The starting design is a 115-residue nanobody that sits against a mostly helical face of the heme ligase of Plasmodium falciparum, with CDR2 supplying much of the interface. Every structure and binding effect described here is computed, not measured.

Target sequence: MKNRFYYNLIIKRLYTRSGGLRKPQKVTNDPESINRKVYWCFEHKPVKRTIINLIYSHNELKIFSNLLNHPTVGSSLIHELSLDGPYTAFFPSNEAMQLINIESFNKLYNDENKLSEFVLNHVTKEYWLYRDLYGSSYQPWLMYNEKREAPEKLRNLLNNDLIVKIEGEFKHCNHSIYLNGSKIIRPNMKCHNGVVHIVDKPIIF

Starting nanobody: QLQLVESGGGLVQAGGSMRLSCAASRNLEDIWIGWHRQAPGKQRELVAKILLTVIIYADSVKGRFTISRDNTKNTVYLQMNSLKVEDTAVYYCAAEDRSEGEDYWGQGTQVTVSS

In silico complex, binder last:
Amino acid sequence: MKNRFYYNLIIKRLYTRSGGLRKPQKVTNDPESINRKVYWCFEHKPVKRTIINLIYSHNELKIFSNLLNHPTVGSSLIHELSLDGPYTAFFPSNEAMQLINIESFNKLYNDENKLSEFVLNHVTKEYWLYRDLYGSSYQPWLMYNEKREAPEKLRNLLNNDLIVKIEGEFKHCNHSIYLNGSKIIRPNMKCHNGVVHIVDKPIIF
Amino acid sequence: QLQLVESGGGLVQAGGSMRLSCAASRNLEDIWIGWHRQAPGKQRELVAKILLTVIIYADSVKGRFTISRDNTKNTVYLQMNSLKVEDTAVYYCAAEDRSEGEDYWGQGTQVTVSS
């Protein structure tokens, strides 16, 4: 039984708004609002896929998934990302991975240490939805005292800092979240053991 | 500053087993930590290292040695099975601190495998 899904705490935070669970109200184009309403409506459905399932199935993650096929460290990396977490991952898209020139990519792939560090540097602990990174002060649908403060930085699995920078304002539907300059371009892909966001640049230290 | 203290070395018969321990002064999850060895007249070589659950072994020890970690004790272990005379060396615990660009080494412990 998969009862380790963390959204029960989020549901309690939203529950105080209405004195009970409600069907979603008017949906906005903001990805966080849409994702929250879908989450609210399906709160009792278990999320079956894992982060690893998502990496291998998503068409934007084909290049990144190939790193997990590495003959010596690939299985160990798959094992780490299969743990219960919860994890929040910021994986580069295929286009983002292509910013790495071929010579640098071959050096990365052939260096077991650097490959392992590269993959693990894209992963943090805790469950951070896009909304959580933006902060409740920017989200008018969160009208009660249960809010999670927006972090100034996230610490990844290797204790390196991901500096969170927000540009634009939520109410104008023109906002962006950056992690060390990498922009979240596809947020909130939920998994049993965490959440994946796709970013437009590899995160490099 | 990271301090590493090895224990567990000694004399063992060929085909036997031995377990080395490396106690660290702080949490080890975020760094490469493991074991190197130096046989008489030879250069120091990697034996095994671990980062989170990712493990790298030298080819000469795969299947015979197992590295593991106990995070509650900040300790890394090297379980050495099916020991051979050529495994005789001084074994060093070593850590690679990426943030400082410094490597840390223990004092070393002698492992001697007799035939």
């Amino acid at each position: 039984m998969k009862n380790r899904f963390y959204y029960n705490l989020i549901i309690k935070r939203l529950y105080t708004r209405s004195g009970g669970l409600r069907k979603p109200q008017k949906v906005t184009n903001d990805p966080e609002s849409i994702n929250r309403k879908v989450y609210w409506c399906f709160e009792h459905k278990p999320v079956k896929r894992t982060i690893i399932n998502l990496i291998y199935s998503h068409n934007e993650l084909k290049i990144f998934s190939n790193l997990l096929n590495h003959p010596t460290v690939g299985s160990s990396l798959i094992h780490e990302l299969s743990l219960d977490g919860p994890y929040t991952a910021f994986f580069p898209s295929n286009e983002a991975m292509q910013l790495i020139n071929i010579e640098s990519f071959n050096k990365l792939y052939n260096d077991e240490n650097k490959l392992s560090e590269f993959v693990l540097n894209h992963v943090t602990k805790e469950y951070w939805l896009y909304r959580d990174l933006y902060g409740s002060s920017y989200q008018p649908w969160l009208m009660y005292n249960e809010k999670r403060e927006a972090p100034e930085k996230l610490r990844n699995l290797l204790n390196n800092d991901l500096i969170v920078k927000i540009e634009g304002e939520f109410k104008h539907c023109n906002h962006s979240i950056y992690l060390n300059g990498s922009k979240i371009i596809r947020p909130n892909m939920k998994c049993h053991n965490g959440v994946v966001h796709i970013v437009d640049k590899p995160i490099i230290f | 500053q990271l301090q590493l203290v090895e224990s567990g070395g000694g004399l063992v018969q060929a085909g036997g087993s031995m377990r080395l321990s490396c106690a660290a002064s702080r949490n080890l999850e975020d760094i490469w930590i493991g074991w190197h060895r130096q046989a008489p007249g030879k250069q120091r070589e990697l034996v095994a290292k671990i980062l989170l659950t990712v493990i790298i072994y030298a080819d000469s020890v795969k299947g015979r040695f197992t590295i593991s970690r106990d995070n509650t004790k900040n300790t890394v272990y090297l379980q050495m099975n099916s020991l051979k005379v050529e495994d005789t060396a001084v074994y060093y615990c070593a850590a690679e601190d990426r943030s400082e660009g410094e490597d840390y080494w223990g004092q070393g412990t002698q492992v001697t495998v007799s035939s």

In CDR2, binder L51, L52, V54 and I56 cover a patch that includes target V73, L77, L120, L157 and L158. Binder K49 and T53 add hydrogen bonds to target N113 and E80, respectively. CDR1 contributes D30 and W32, while R98 of CDR3 reaches target E117 and L158. Each step modifies the best design so far, called the reference, and is compared with it.

## Step 1: position 32

W32->Y in CDR1 is predicted to weaken binding greatly. The tryptophan rests against target N113 and S116 and hydrogen-bonds to E117, whereas the tyrosine variant cannot be placed reliably. Its smaller ring probably cannot reproduce that combination of coverage and donor geometry.

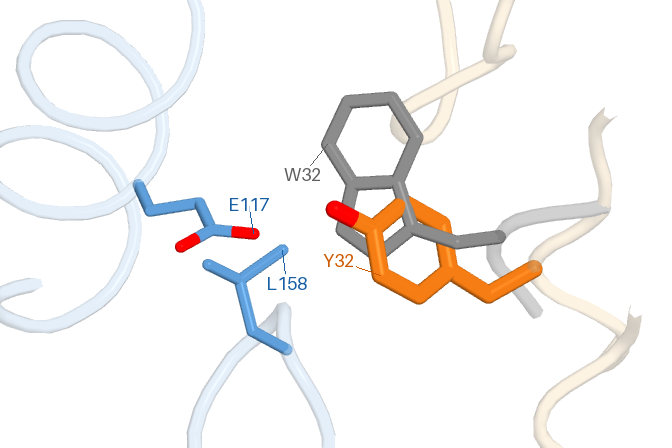
W32->Y near target E117 and L158, with the old binder overlaid on the new pose, the old side chain gray, the new one orange and target residues blue. Only one of the repeated predictions is pictured each time, with dashes for its possible hydrogen bonds; the description keeps to bonds found in a majority of the models.

## Step 2: position 30

D30->Y, also in CDR1, is expected to weaken binding sharply. Aspartate touches target L158 and N159 and hydrogen-bonds to the latter. Tyrosine leaves the nanobody's placement uncertain, perhaps because its long side chain does not fit here.

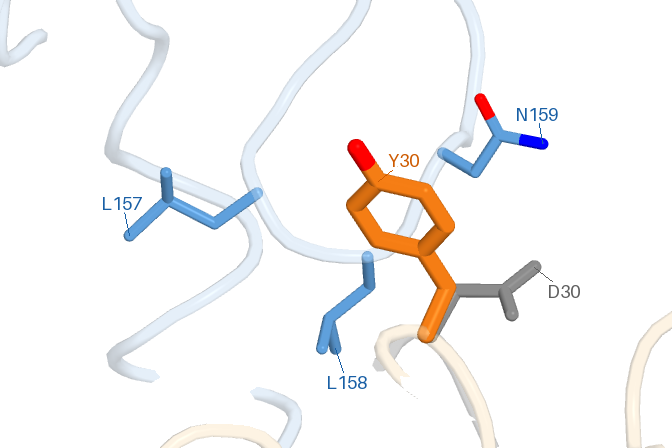
D30->Y beside target L157, L158 and N159.

## Step 3: position 53

With T53->L in CDR2, predicted binding is much weaker. Threonine lies against target H79 and hydrogen-bonds to E80 through both backbone and side chain. Leucine has no polar group to offer that glutamate, which may explain why no convincing complex forms.

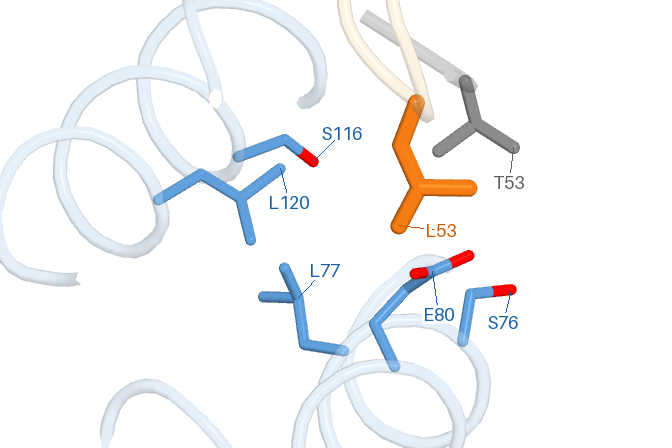
T53->L with target S76, L77, E80, S116 and L120, the old binder overlaid on the new pose.

## Step 4: position 30

D30->H is predicted to strengthen binding, and this variant becomes the reference. Histidine still meets target L158 and N159, though without the hydrogen bond, and binder R98 lets go of target L158. A compact, largely uncharged ring may suit the leucine's neighborhood better than a carboxylate, but the contacts alone do not explain the gain.

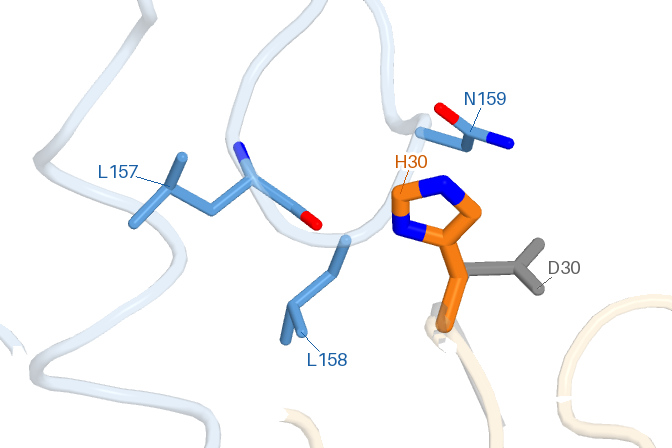
D30->H beside target L157, L158 and N159.

## Step 5: position 96

E96->Y in CDR3 leaves predicted binding about the same, so the reference stands. Neither side chain touches the target consistently. Binder R98 trades a salt bridge with target E117 for a hydrogen bond to the backbone of target L158, changes that may offset each other.

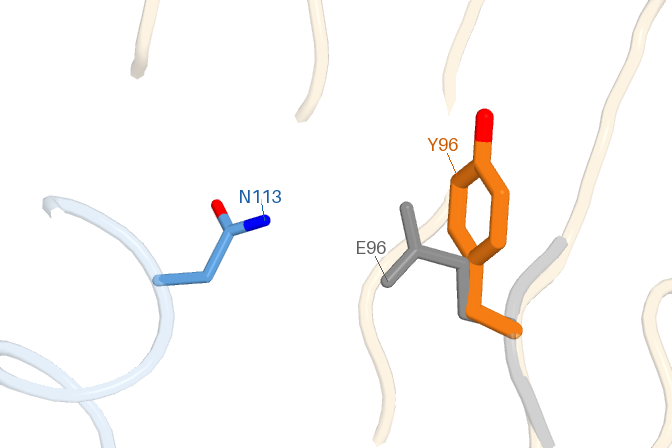
E96->Y shown with target N113.

## Step 6: position 54

The CDR2 substitution V54->Q is predicted to weaken binding severely. Valine nestles among V73, S76 and L77 on a target helix, and the glutamine variant finds no dependable orientation. A longer, polar side chain is probably a poor match for this largely hydrophobic spot.

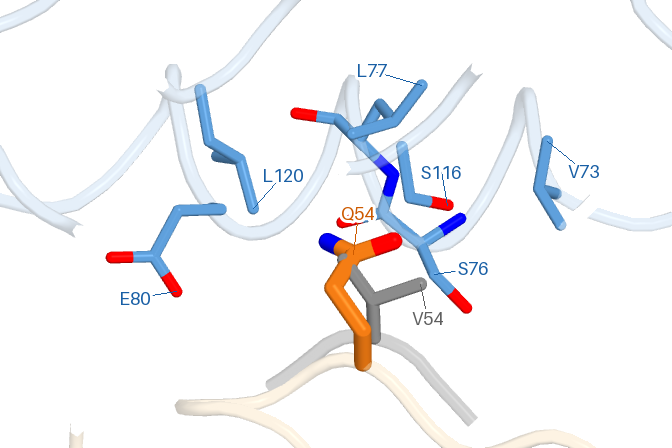
V54->Q with target V73, S76, L77, E80, S116 and L120.

## Step 7: position 53

T53->H makes little difference to modelled binding and is not kept. Histidine preserves the contact with target H79 and the hydrogen bonds to E80, and also leans against that glutamate. Since a ring fits, leucine's problem was probably more than bulk.

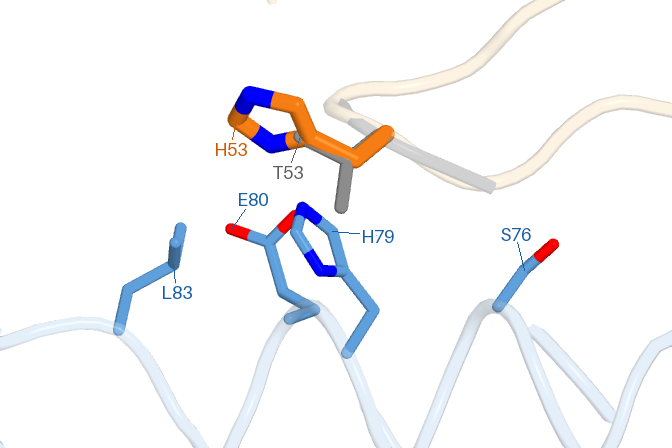
T53->H among target S76, H79, E80 and L83.

## Step 8: position 49

Binding is predicted to weaken greatly with K49->S in CDR2. Lysine donates a hydrogen bond to target N113, which serine is presumably too short to reach. The variant has no well-defined position on the target.

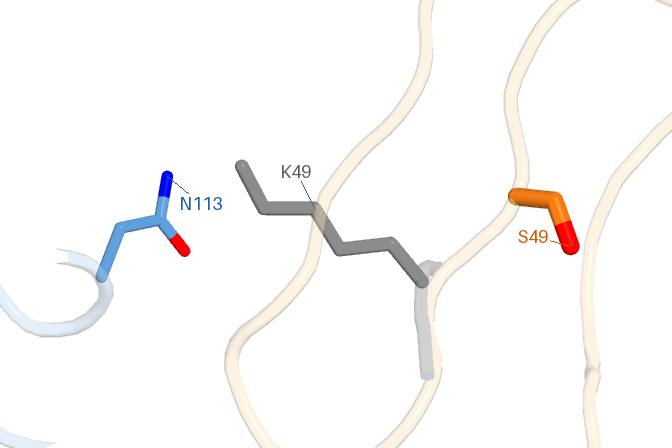
K49->S shown with target N113.

## Step 9: position 53

T53->N is computed to be roughly neutral, and threonine stays. Asparagine keeps the contact with target H79 and the hydrogen bonds to E80, supporting the idea that this position needs a donor. Binder H30 gains a hydrogen bond to target N159, and binder I56 meets target N113, without evident benefit.

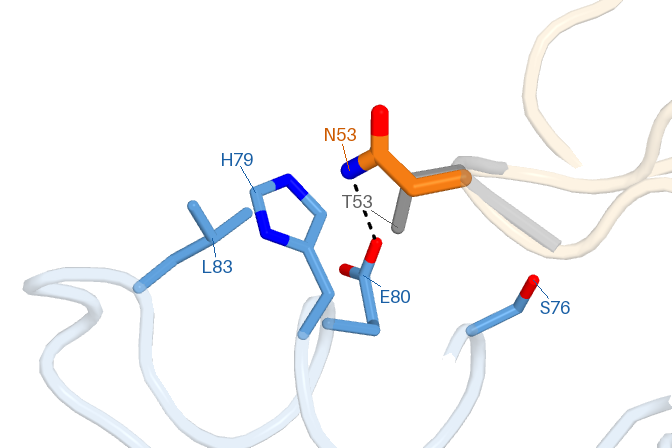
T53->N among target S76, H79, E80 and L83.

## Step 10: position 56

I56->A in CDR2 is predicted to weaken binding substantially. Isoleucine presses against target V73 and E112, while alanine only grazes T72 and E112. Binder L52 and T53 also lose packing against target E80 and H79, suggesting that the loop sits less snugly. New contacts, including a salt bridge from binder K49 to target E112, do not compensate.

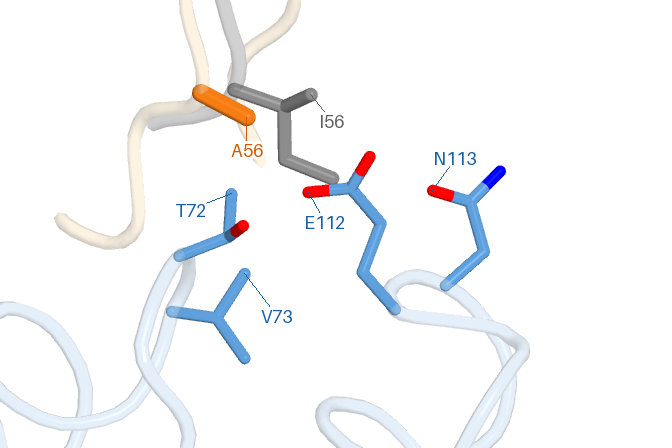
I56->A with target T72, V73, E112 and N113.

## Step 11: position 96

E96->Q probably weakens predicted binding and is set aside. Glutamine likewise makes no lasting target contact. Binder R98 loses its salt bridge to target E117, while binder H30 and R98 gain hydrogen bonds to target N159 and N160. That bridge was also lost in step 5 without a net penalty, so the cause is unclear.

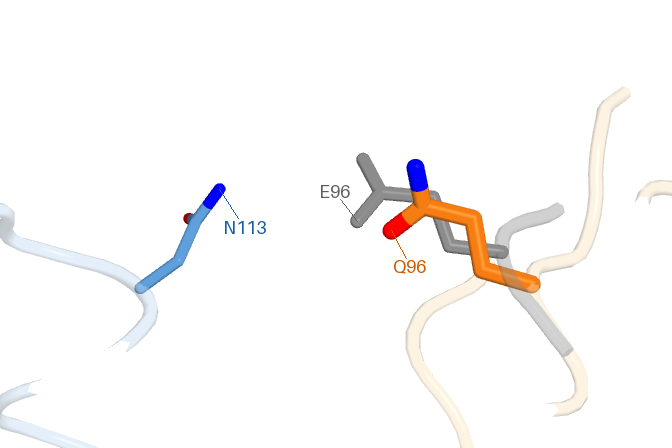
E96->Q shown with target N113.

## Step 12: positions 30 and 54

Together, H30->Y and V54->G are expected to weaken binding greatly. Histidine contacts target L158 and N159, and valine contacts target V73, S76 and L77, but the double variant has no trustworthy placement. Either substitution could be responsible: tyrosine fared poorly in step 2, and glycine removes a hydrophobic side chain.

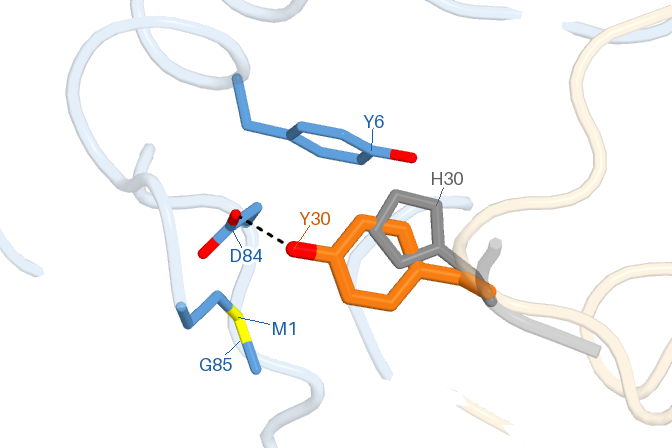
H30->Y with target M1, Y6, D84 and G85, the old binder overlaid on the new pose.

## Step 13: positions 55 and 96

Combining I55->T in CDR2 with E96->Y is predicted to strengthen binding, and both enter the reference. Isoleucine only brushes target S76, whereas threonine hydrogen-bonds to it through backbone and side chain. Binder Y96 makes no persistent target contact. Because E96->Y alone was neutral on the same reference, the gain probably comes from threonine, although it is not tested without the tyrosine.

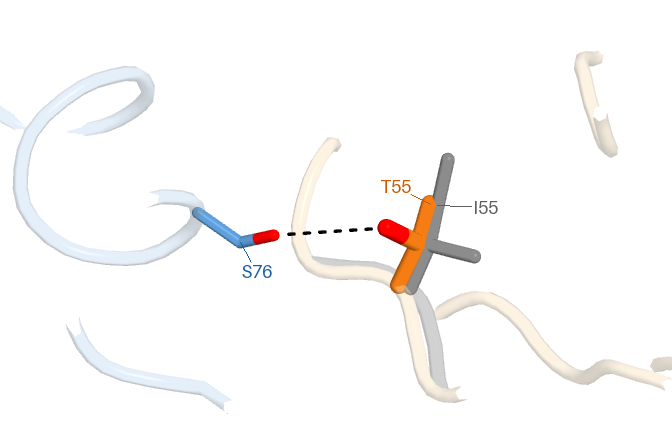
I55->T beside target S76.

## Step 14: positions 53 and 55

Predicted binding weakens sharply when T53->D is paired with T55->M. The threonines hydrogen-bond to target E80 and S76, respectively, and their replacement yields no reliable complex. Aspartate may repel the glutamate, and methionine lacks a hydroxyl for the serine, but the two effects cannot be separated.

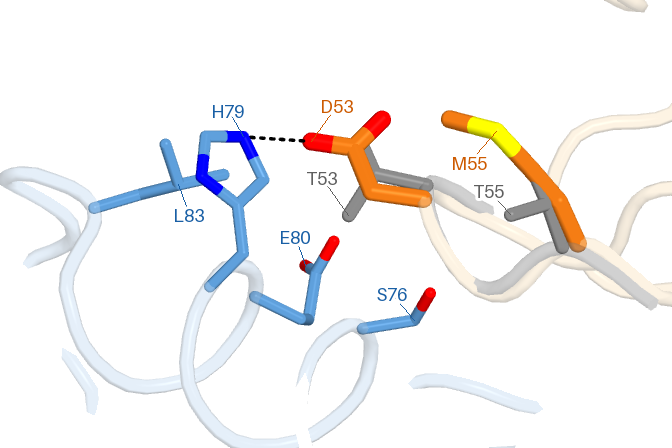
T53->D and T55->M with target S76, H79, E80 and L83.

## Step 15: position 32

W32->R is predicted to weaken binding by a large margin. Arginine stays against target N113, hydrogen-bonds to it and to S116, and forms a salt bridge with E117. Polar contacts appear elsewhere too. However, the ring's packing against target S116 is gone, and binder T53, V54 and I56 lose contact with target H79, V73 and E112. As with tyrosine, the broad indole seems hard to replace.

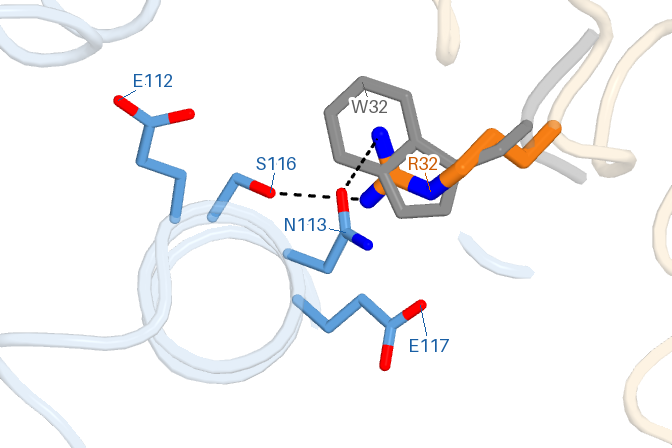
W32->R with target E112, N113, S116 and E117.

## Step 16: position 49

K49->N is computed to weaken binding. Asparagine only skims target N113, where lysine made a hydrogen bond. Binder T53 and V54 lose contact with target H79 and V73, although binder H30 gains a hydrogen bond to the backbone of target L157. Together with the serine result, this suggests that lysine's reach, and perhaps its charge, matters.

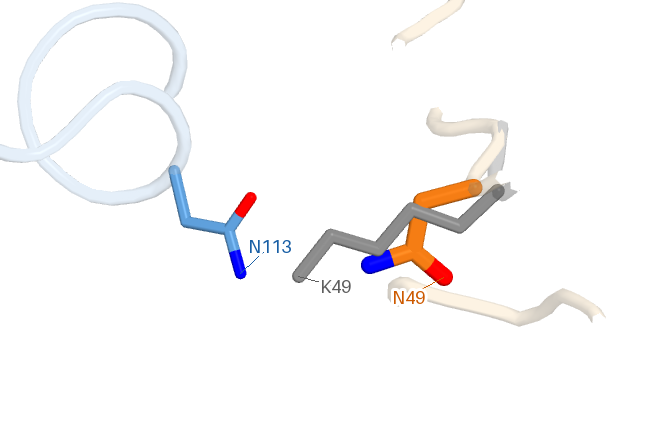
K49->N beside target N113.

## Step 17: position 28

L28->T in CDR1 is predicted to strengthen binding and is kept. Neither residue makes sustained contact with the target, so the interface offers no direct explanation. An effect on the loop's conformation is possible.

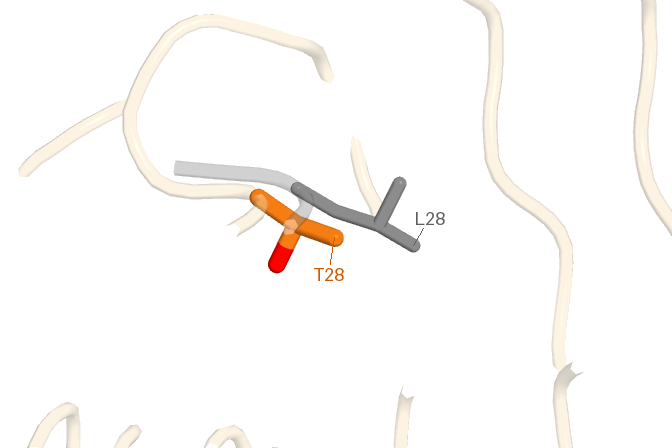
L28->T, with no target residue near enough to draw.

## The resulting design

The best design carries L28->T, D30->H, I55->T and E96->Y. It is predicted to bind far more strongly than the start, with a confidently modelled interface in which binder H30 hydrogen-bonds to target N159 and binder R98 forms a salt bridge with target E117.

Final nanobody: QLQLVESGGGLVQAGGSMRLSCAASRNTEHIWIGWHRQAPGKQRELVAKILLTVTIYADSVKGRFTISRDNTKNTVYLQMNSLKVEDTAVYYCAAYDRSEGEDYWGQGTQVTVSS

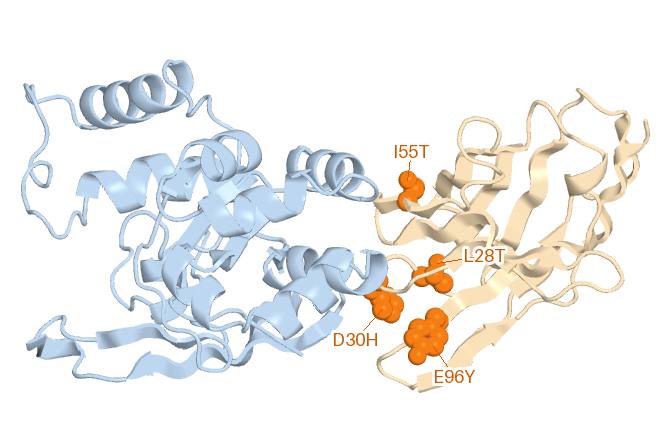
The final complex, with the target pale blue, the binder pale orange and side chains that differ from the start as orange spheres.

## What this target wants

The predictions favor a CDR2 that combines hydrophobic packing with well-placed hydrogen bonds. Binder L51, L52, V54 and I56 supply the aliphatic surface. Position 53 suits a donor for target E80, with threonine, histidine and asparagine about equal. Threonine at 55 suits target S76, and lysine at 49 has the length to reach target N113.

In CDR1, they favor tryptophan at 32 against the target helix carrying N113, S116 and E117, histidine at 30 beside target L158 and N159, and threonine at 28 for reasons the contacts do not show. In CDR3, R98 pairs with target E117, while position 96 accepts glutamate or tyrosine.

They argue against tyrosine at binder position 30, tyrosine or arginine at 32, leucine at 53, glutamine at 54, and shorter side chains at 49 or 56. Aspartate at 53, glycine at 54 and methionine at 55 are suspect, though each appears only in a pair of substitutions. Extra polar contacts are not predicted to make up for lost packing on this surface.